# Minibinder mutations against a GDSL esterase/lipase

The target was a GDSL esterase/lipase from seed plants (Spermatophyta).

Target sequence: MARHGEVEAVSLLRGALFSVTIGSNDFINNYLTPIFSVPERATTPPVAFISAMIAKYRQQLTRLYLLDARKIVVANVGPIGCIPYQRETNPSAGTACAEFPNRLARAFNRRLRALVDELSAALPGSRFVYADVYRIFSDIIANYGSHGNVKKLIGLLERL

Starting binder: EPKYVFLINDNGDISPVRITRDGDRLRFEFLGDGDDSQEFVYDTAKNKIIDYRVSDDFIILLLILLKILNQ

Predicted complex (target, then binder):
């Protein structure tokens, strides 16, 4: 092995944990939120949008592996129907979370789990962990209610 | 010996976190943009966050990551 600095960098990267958060902003900004008078959800079926997101994230996760990432946590999409904007703009909002955004998130999360399982099997030496953020946030919301803690959690989701 | 976590968001921004152990305590240091060193200390024996200098938003994120990592 001729190059010590390269071996040390590879060893550091293969030992490091990579926490990847995927999809929340794409759903909120690009599919669910009409910014102008041309809403994408009117012209793009949810299945097609989800398939495009999965293809993008397959490429991104594979690129991390090629850069010597080995320990990868993939966080799914949280219950985005529980953010204030989505509750206020959906007909079933009331005091409950909006169901359509959450159903969309769950559909994506099923495809994301399948992708993680596939990459874990296909990429030698990789350790992918699927982190069910949807379930974790749902449990936190149930334990703390829909008020201040929800706003703080939703702010964290938007920053991920 | 220090360990590293790389946090990668939807925009592709990477936030490196260095984790060092001091006895029962783990120090999480955010290594990244700006001149402001953000950090917090987790006491593994007491399951408590101690002496933090991170924004409230990062505290909740890190609690979620700790919950995920402990599963």
């Amino acid at each position: 092995m001729a190059r010590h600095g390269e071996v040390e960098a590879v060893s550091l990267l293969r030992g490091a944990l990579f926490s990847v958060t995927i999809g929340s902003n794409d759903f909120i900004n690009n599919y669910l939120t009409p910014i102008f008078s041309v809403p994408e959800r009117a012209t793009t079926p949810p299945v097609a949008f989800i398939s495009a997101m999965i293809a993008k994230y397959r490429q991104q996760l594979t690129r991390l592996y090629l850069l010597d990432a080995r320990k990868i946590v993939v966080a799914n999409v949280g219950p985005i129907g529980c953010i204030p904007y989505q509750r206020e703009t959906n007909p079933s909002a009331g005091t409950a979370c909006a169901e359509f955004p959450n159903r969309l998130a769950r559909a994506f999360n099923r495809r994301l789990r399948a992708l993680v399982d596939e990459l874990s099997a296909a990429l030698p030496g990789s350790r992918f962990v699927y982190a069910d953020v949807y379930r974790i946030f749902s449990d936190i919301i149930a334990n703390y209610g829909s008020h201040g803690n929800v706003k703080k959690l939703i702010g964290l989701l938007e920053r991920l | 010996e220090p360990k590293y976590v790389f946090l990668i968001n939807d925009n592709g921004d990477i936030s490196p976190v260095r984790i060092t152990r001091d006895g029962d305590r783990l120090r999480f240091e955010f290594l990244g943009d700006g001149d402001d060193s953000q950090e917090f200390v987790y006491d593994t024996a007491k399951n408590k966050i101690i002496d933090y200098r991170v924004s409230d938003d990062f505290i909740i994120l890190l609690l979620i990551l700790l919950k995920i990592l402990n599963q």

All structures and outcomes here are computational predictions, and none was checked by experiment.

## Round 1: Asp57Asn and Gln71Arg

Asp57Asn with Gln71Arg was predicted to be neutral, so the starting binder remained the working design. Asp57, in the binder's helix, had formed a salt bridge with target Arg159, whereas the uncharged asparagine made no lasting contact. Binder position 71 stayed clear of the target with either side chain. The salt bridge appeared dispensable, as exposed ion pairs often are.

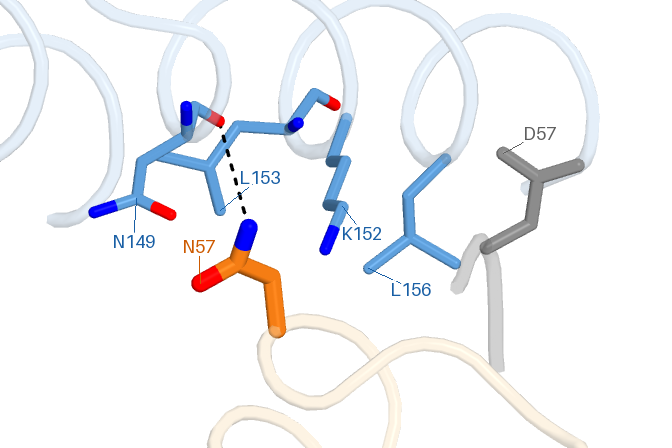
Binder Asp57Asn near target Lys152, Leu153 and Leu156, with the old binder overlaid on the new pose (old side chain gray, new one orange, target residues blue). Only one of the repeated predictions is pictured each time, with dashes for its possible hydrogen bonds; some don't hold up in repeat predictions, and the text doesn't count them.

## Round 2: Tyr4Lys and Asp56Gly

Tyr4Lys and Asp56Gly together ranked far worse and were discarded. The binder could no longer be placed reliably. Tyr4, on its first strand, had rested against target Leu12 and shared backbone hydrogen bonding with target Leu17, while Asp56 in the helix had formed a salt bridge with target Lys152. Lysine put a charge beside a hydrophobic residue, and glycine tends to loosen helices, so either could have been responsible.

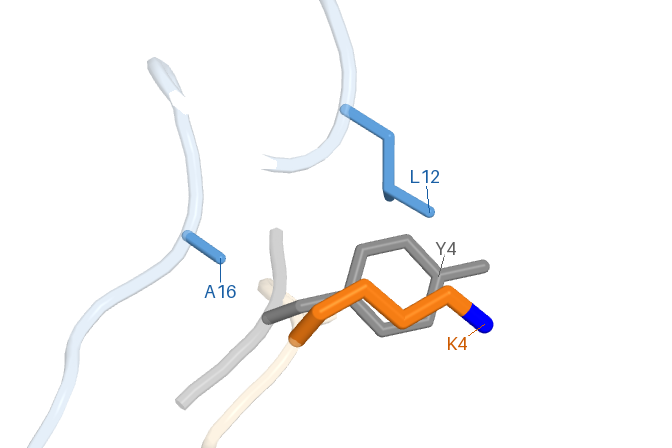
Binder Tyr4Lys beside target Leu12 and Ala16.

## Round 3: Asn9Asp, Asp10Thr and Ile60Glu

The combination of Asn9Asp, Asp10Thr and Ile60Glu was computed to be unfavorable and was dropped. Its binding mode was uncertain. Asn9 had only grazed target Thr21, but Asp10, in the loop after the first strand, had hydrogen-bonded to the backbone of target Gly23, Ser24 and Asn25. Threonine lacks the carboxylate that suits such a run of backbone amides. Glu60, meanwhile, introduced a charge where isoleucine had met target Leu153 and Leu156, another plausible cause.

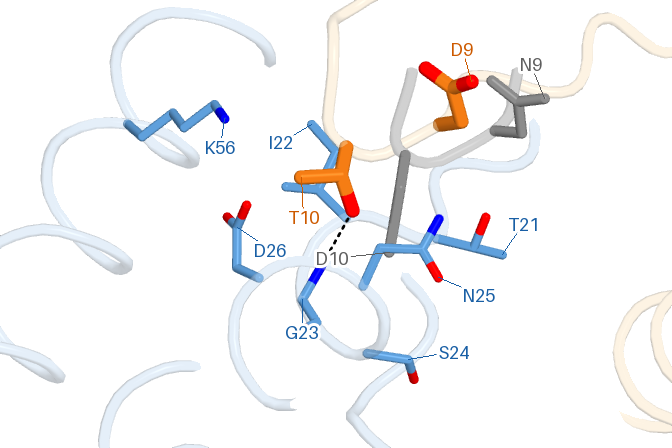
Binder Asp10Thr and Asn9Asp near target Thr21 through Asp26.

## Round 4: Asn47Arg, Asp57Gln and Lys67Arg

Asn47Arg, Asp57Gln and Lys67Arg were jointly predicted to boost binding, and all entered the working design. On the binder's fifth strand, Asn47 had made no consistent contact, but Arg47 lay against target Arg159 and hydrogen-bonded to its backbone. In the helix, Gln57 gave up the salt bridge to that residue, and Arg67 reached target Leu160 where lysine had only brushed target Ile136.

Binder Tyr42 and Ile49 also gained hydrogen bonds to the backbone of target Glu158. The improvement probably reflected a better hold on the target's C-terminal end, though no single mutation could be credited.

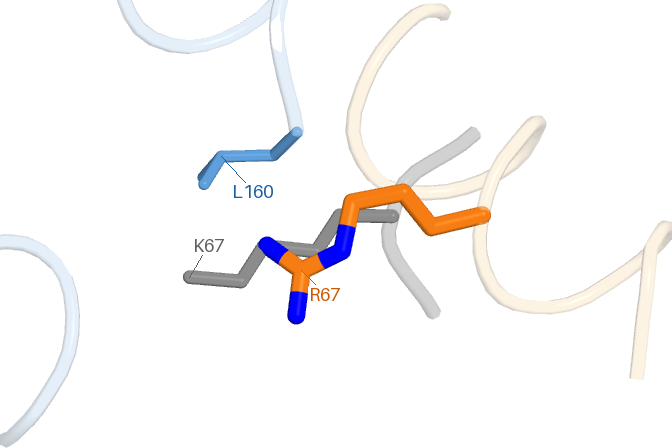
Binder Lys67Arg beside target Leu160, with the old binder overlaid on the new pose.

## Round 5: Asn9Asp, Lys48Arg and Leu65Pro

Asn9Asp, Lys48Arg and Leu65Pro were predicted to be strongly deleterious as a set and were not kept. No dependable complex emerged. Asn9 and Lys48, both on strands, had made only glancing contact with target Thr21 and Glu158, respectively, while Leu65 in the helix had leaned on target Ser19. The change of both charge and backbone flexibility left the cause unresolved.

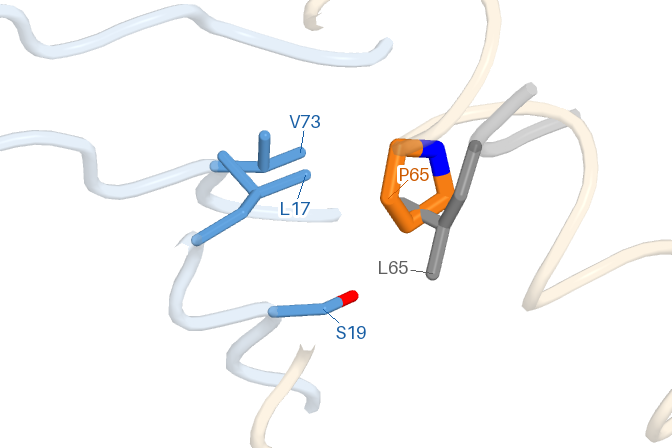
Binder Leu65Pro near target Leu17, Ser19 and Val73.

## Round 6: Phe6Met

Phe6Met ranked worse, and the working design retained phenylalanine. From the first strand, the ring had contacted target Leu13, Ala16 and Phe18. Methionine preserved the backbone hydrogen bonds to target Leu17 and Ser19, but among those hydrophobic partners it reached only Phe18. A slender, flexible side chain apparently covered this patch less well than the ring, even with the strand pairing intact.

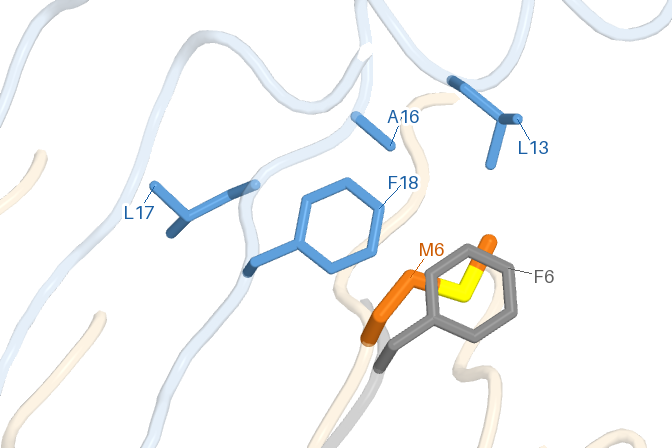
Binder Phe6Met among target Leu13, Ala16, Leu17 and Phe18.

## Round 7: Phe6Leu, Leu65His and Leu69Phe

Phe6Leu, Leu65His and Leu69Phe were computed to be highly unfavorable and were set aside. The prediction did not settle on a bound arrangement. Leucine removed the ring that had spanned target Leu13, Ala16 and Phe18. In the helix, polar histidine replaced the leucine against target Ser19, and bulkier phenylalanine replaced the one against target Leu17. All three faced the same target segment, so their effects may have compounded.

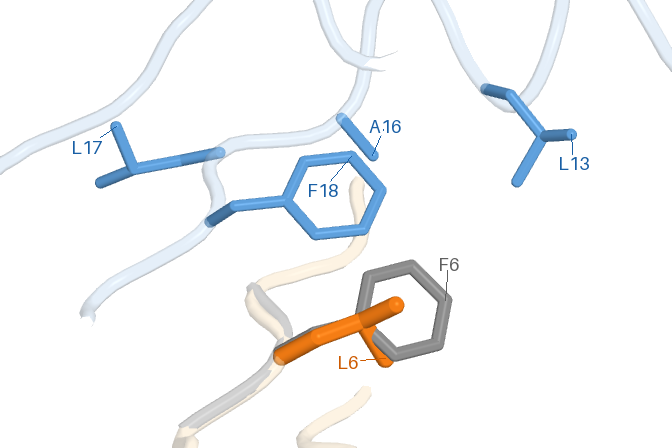
Binder Phe6Leu next to target Leu13, Ala16, Leu17 and Phe18.

## Round 8: Lys48Arg and Leu65Pro

Lys48Arg with Leu65Pro ranked far worse, leaving the working design unchanged. There was again no trustworthy model of the complex, so Asn9Asp had not been necessary for the loss in round 5. Arginine preserved the charge near target Glu158, whereas proline replaced the leucine against target Ser19 and removed a backbone hydrogen-bond donor from the helix. Proline was the more drastic change, but the result spoke only for this pair in this background.

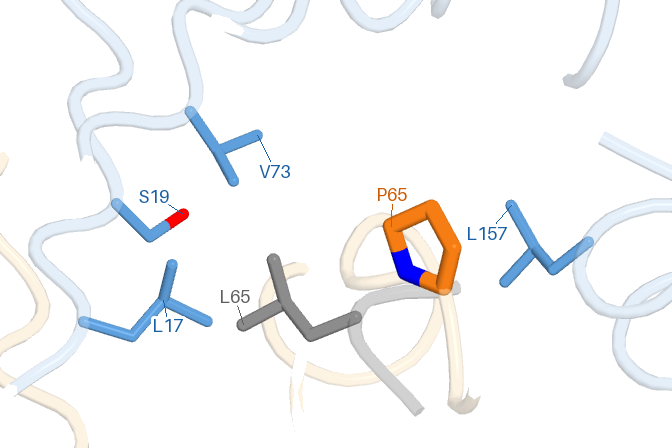
Binder Leu65Pro with target Leu17, Ser19, Val73 and Leu157.

## Round 9: Leu63Arg

Leu63Arg alone was predicted to diminish binding sharply and was rejected. Leu63 had projected from the helix onto target Leu157 and Glu158, and with arginine the binder's position became uncertain. A nearby glutamate might seem to invite a positive charge, but this site evidently needed a nonpolar side chain, probably to cover target Leu157.

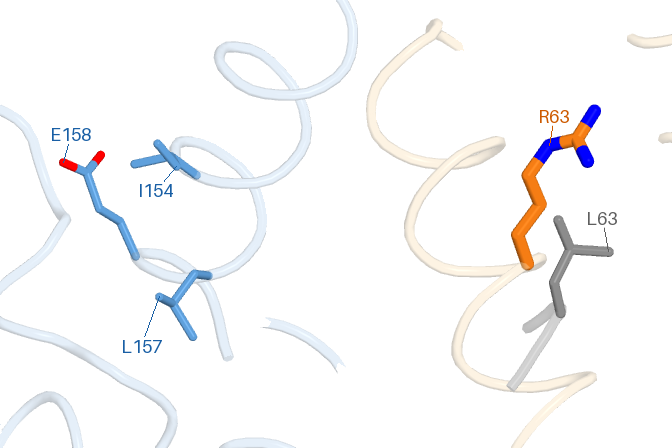
Binder Leu63Arg near target Ile154, Leu157 and Glu158.

## Round 10: Lys48Arg and Asp56Glu

Lys48Arg paired with Asp56Glu was predicted to be beneficial, and both were carried forward. On the fifth strand, Arg48 made firm contact with target Glu158, which lysine had scarcely reached. Asp56 by then lay against target Val150 and Ile154, and glutamate kept those partners. Arginine's reach or glutamate's greater helix propensity may have helped. Lys48Arg was therefore not harmful in every context, which pointed toward the proline in round 8.

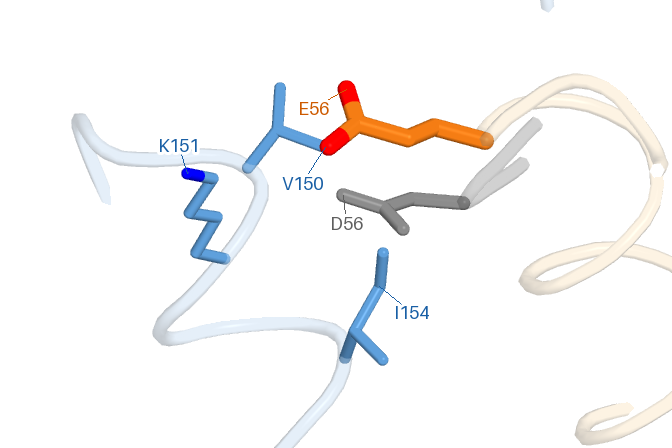
Binder Asp56Glu beside target Val150, Lys151 and Ile154.

## Round 11: Leu7Ile and Ile49Ala

Leu7Ile and Ile49Ala ranked worse and were not adopted. Binder position 7 only skimmed target Ser19 with either residue. On the fifth strand, however, Ala49 lost both the close contact and the backbone hydrogen bond that isoleucine had made with target Glu158. Binder Tyr42 also lost its bond to Glu158, and binder Asp10 its bond to target Ser24, although binder Leu63 gained contact with target Ile154. Alanine can form the same backbone bonds, so the branched isoleucine may have been holding the strand in position.

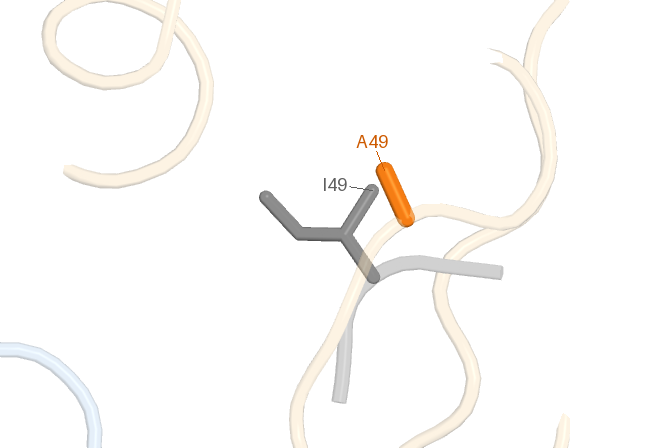
Binder Ile49Ala, with the old binder overlaid on the new pose and no target residue close enough to be drawn.

## Round 12: Asp10Val and Leu69Glu

Asp10Val with Leu69Glu was predicted to be severely deleterious and was discarded. No convincing placement was found. Valine's side chain could not reproduce the hydrogen bonds from Asp10 to the backbone of target Gly23 through Asn25, and glutamate put a charge where the helix had met target Leu17. Each site lost the chemistry that matched its partner, and either loss might have sufficed.

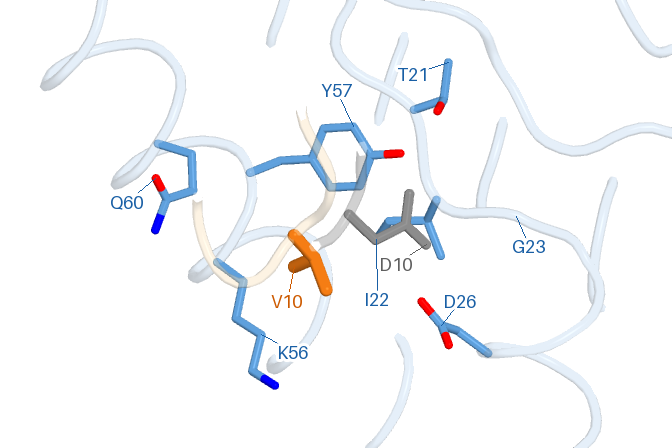
Binder Asp10Val near target Thr21, Ile22, Gly23 and Asp26.

## Round 13: Leu61Gln and Leu65Pro

Leu61Gln and Leu65Pro were computed to be favorable together and joined the working design. In the helix, position 61 traded a faint contact with target Thr21 for one with target Ser19. Pro65 kept leucine's contact with Ser19 and exchanged target Leu17 for target Val73. Binder Tyr42 settled against target Glu158 as binder Leu63 left it, and binder Ile60 reached target Val150.

This design differed from that of round 8 only by Glu56 and Gln61, so one or both apparently let the helix accommodate proline. The contacts did not reveal how.

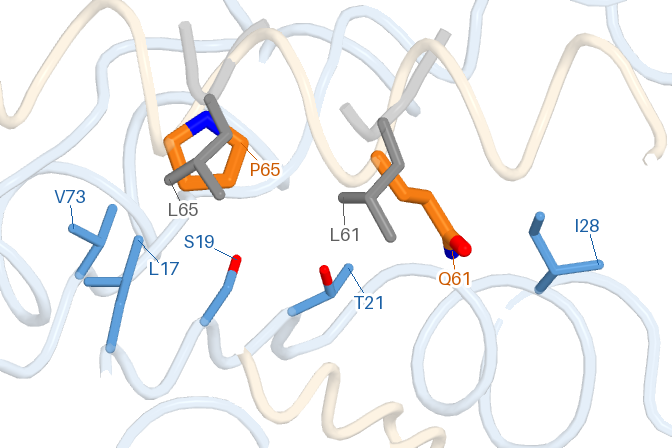
Binder Leu65Pro and Leu61Gln facing target Leu17, Ser19, Thr21 and Val73.

## Round 14: Ile19Val

Ile19Val ranked worse and was dropped. Neither residue at this position on the binder's second strand consistently touched the target, and the only contact change was a gain, between binder Pro2 and target Leu17. The interface thus offered no explanation, though the smaller side chain may have weakened the binder's own core.

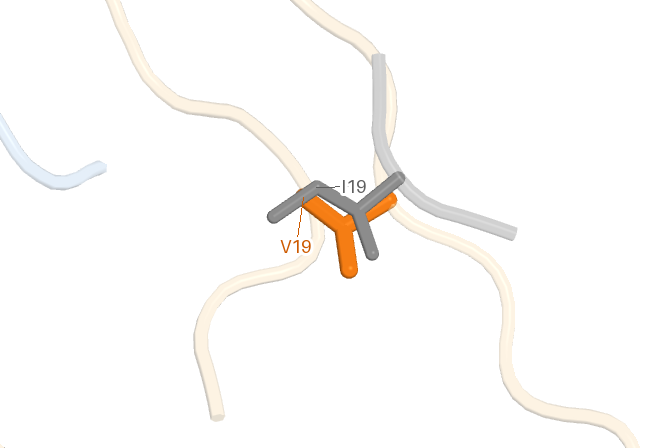
Binder Ile19Val, with no target residue near enough to be drawn.

## Round 15: Leu63Phe and Leu66Met

Leu63Phe plus Leu66Met was predicted to diminish binding, so both leucines stayed. Phe63 kept the contact with target Leu157 and added target Glu158, but Met66 only grazed target Leu17, where leucine had sat firmly. Binder Ile60 lost target Val150, while binder Pro2 gained target Leu17. Both replacements were hydrophobic, suggesting that shape also mattered along this face of the helix.

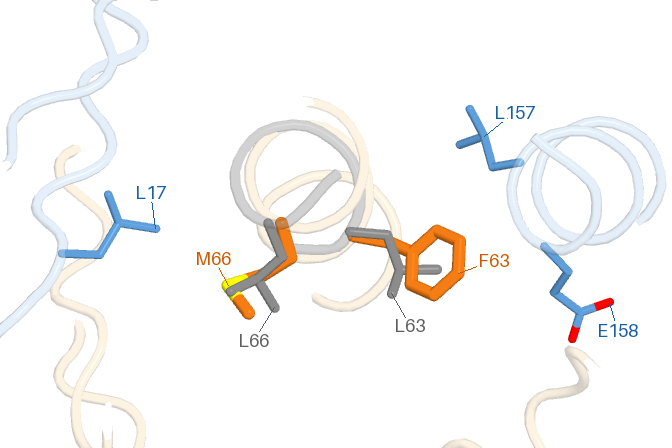
Binder Leu63Phe and Leu66Met with target Leu17, Leu157 and Glu158.

## Round 16: Ile68Ala

Ile68Ala was predicted to be beneficial and became part of the working design. Late in the helix, isoleucine had contacted target Val129 and Ala131, and alanine kept only Ala131. Elsewhere, binder Pro2 gained target Leu17, and binder Tyr42 gained contact with target Leu160 and a hydrogen bond to its backbone. Binder Ile49 and Arg67 lost close contact with target Glu158 and Leu160, respectively. The small, helix-favoring residue may have let the helix seat more comfortably against the target's sheet.

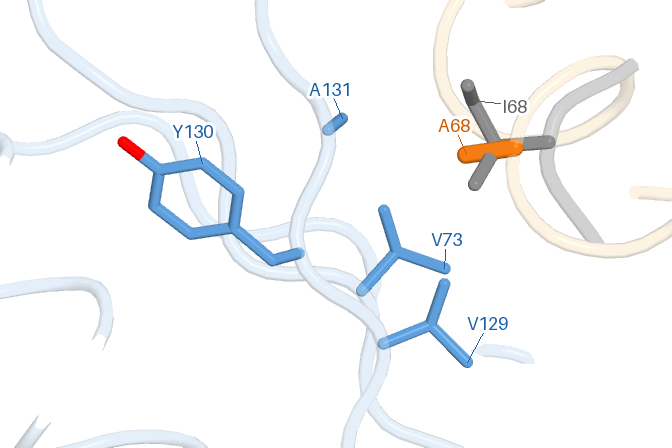
Binder Ile68Ala beside target Val73, Val129, Tyr130 and Ala131.

## Round 17: Arg47Met, Tyr52Ile and Ile60Leu

Arg47Met, Tyr52Ile and Ile60Leu were computed to be unfavorable and were not retained. Arg47 had hydrogen-bonded to the backbone of target Arg159 and Leu160, whereas methionine, which has no side-chain donor, merely brushed target Glu158. Position 52 stayed marginal to target Lys151. In the helix, Leu60 lost isoleucine's contacts with target Leu153 and Ile154, and the hydrogen bond from Arg67 moved from target Leu156 to Leu157. The losses at positions 47 and 60 were the likeliest causes.

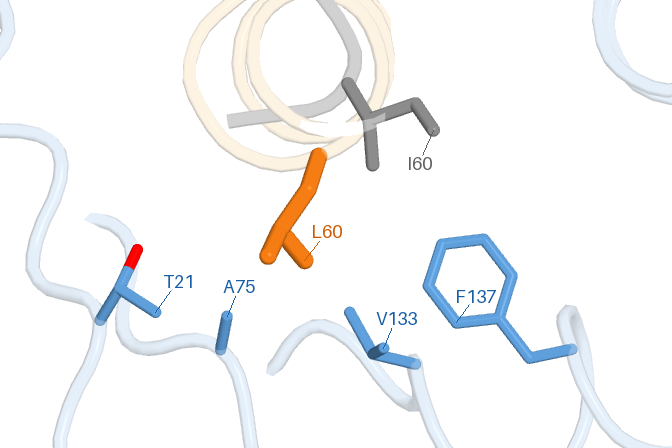
Binder Ile60Leu with target Thr21, Ala75, Val133 and Phe137, the old binder overlaid on the new pose.

## Round 18: Glu39Gln, Glu56Leu and Pro65Ala

Glu39Gln, Glu56Leu and Pro65Ala ranked worse, and the working design stood. Position 39, on the fourth strand, remained out of contact. Leu56 met the same target residues as glutamate, Val150 and Ile154, while Ala65 kept target Val73 but lost target Ser19. Binder Tyr42 released target Leu160, and binder Ile59 lost target Ile154. These losses seemingly outweighed new contacts made by binder Phe6, Ile49 and Ile60.

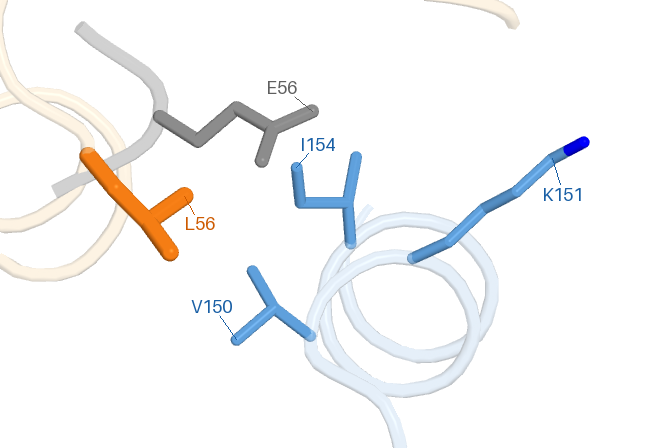
Binder Glu56Leu next to target Val150, Lys151 and Ile154.

## Round 19: Phe6Trp, Leu7Trp and Arg48Asn

Phe6Trp, Leu7Trp and Arg48Asn were predicted to weaken binding greatly and were rejected. The complex could not be modelled with confidence. Phe6 had fitted against target Leu12, Ala16 and Phe18, with Leu7 just reaching target Ser19, so adjacent tryptophans may have crowded the paired strands. The shorter, neutral Asn48 also replaced the arginine that had lain against target Glu158.

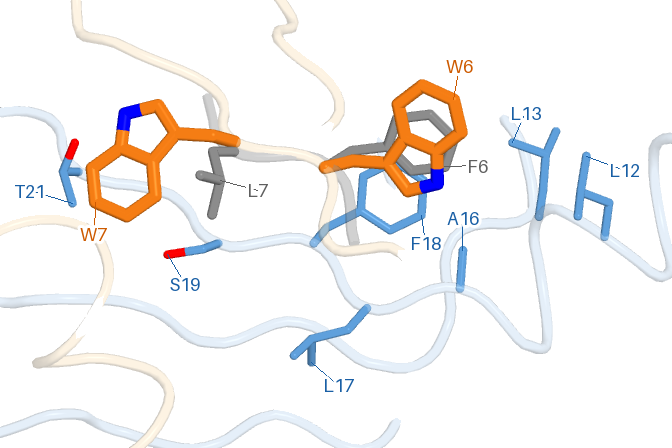
Binder Phe6Trp and Leu7Trp along target Leu12, Leu13, Ala16 through Ser19, and Thr21.

## The final design

The best design was the one reached in round 16. It ranked far better than the starting binder and had a confidently predicted interface. It carried Asn47Arg, Lys48Arg, Asp56Glu, Asp57Gln, Leu61Gln, Leu65Pro, Lys67Arg and Ile68Ala.

Final binder: EPKYVFLINDNGDISPVRITRDGDRLRFEFLGDGDDSQEFVYDTAKRRIIDYRVSEQFIIQLLIPLRALNQ

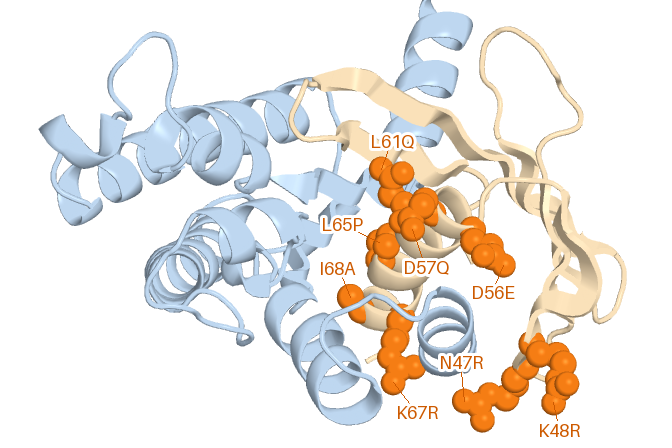
The final complex, with the target in pale blue, the binder in pale orange and the side chains that differ from the start as orange spheres.

## What this target wants from a binder

The predictions favored a first strand that paired through binder Tyr4, Phe6 and Ile8 with the backbone of target Leu17, Ser19 and Thr21. Phenylalanine suited position 6, against target Leu12, Ala16 and Phe18, and methionine alone did worse. Just beyond, Asp10 hydrogen-bonded to the backbone of target Ile22 through Asn25. Designs that replaced Tyr4 or Asp10 all ranked worse, though always with other mutations present.

At the target's C-terminal end, the predictions favored hydrogen bonds to the backbone of Glu158 through Leu160, supplied by binder Tyr42, Arg47 and Ile49. Binder Arg48 and Arg67 added contacts nearby. The original salt bridge from binder Asp57 was expendable.

Along the binder's helix, the preferred residues were aliphatic: Ile60 against target Leu153 and Ile154, Leu63 against target Leu157, and Leu69 against target Leu17. Position 68 did better with a small alanine facing target Ala131. Pro65 was favorable only in a design that also had Glu56 and Gln61.

The predictions argued most clearly against a positive charge at binder position 63 and, less directly, against charges at positions 4, 60 and 69 or extra bulk on the pairing strand. They also favored leaving binder Ile19 intact, even though it made no lasting contact with the target.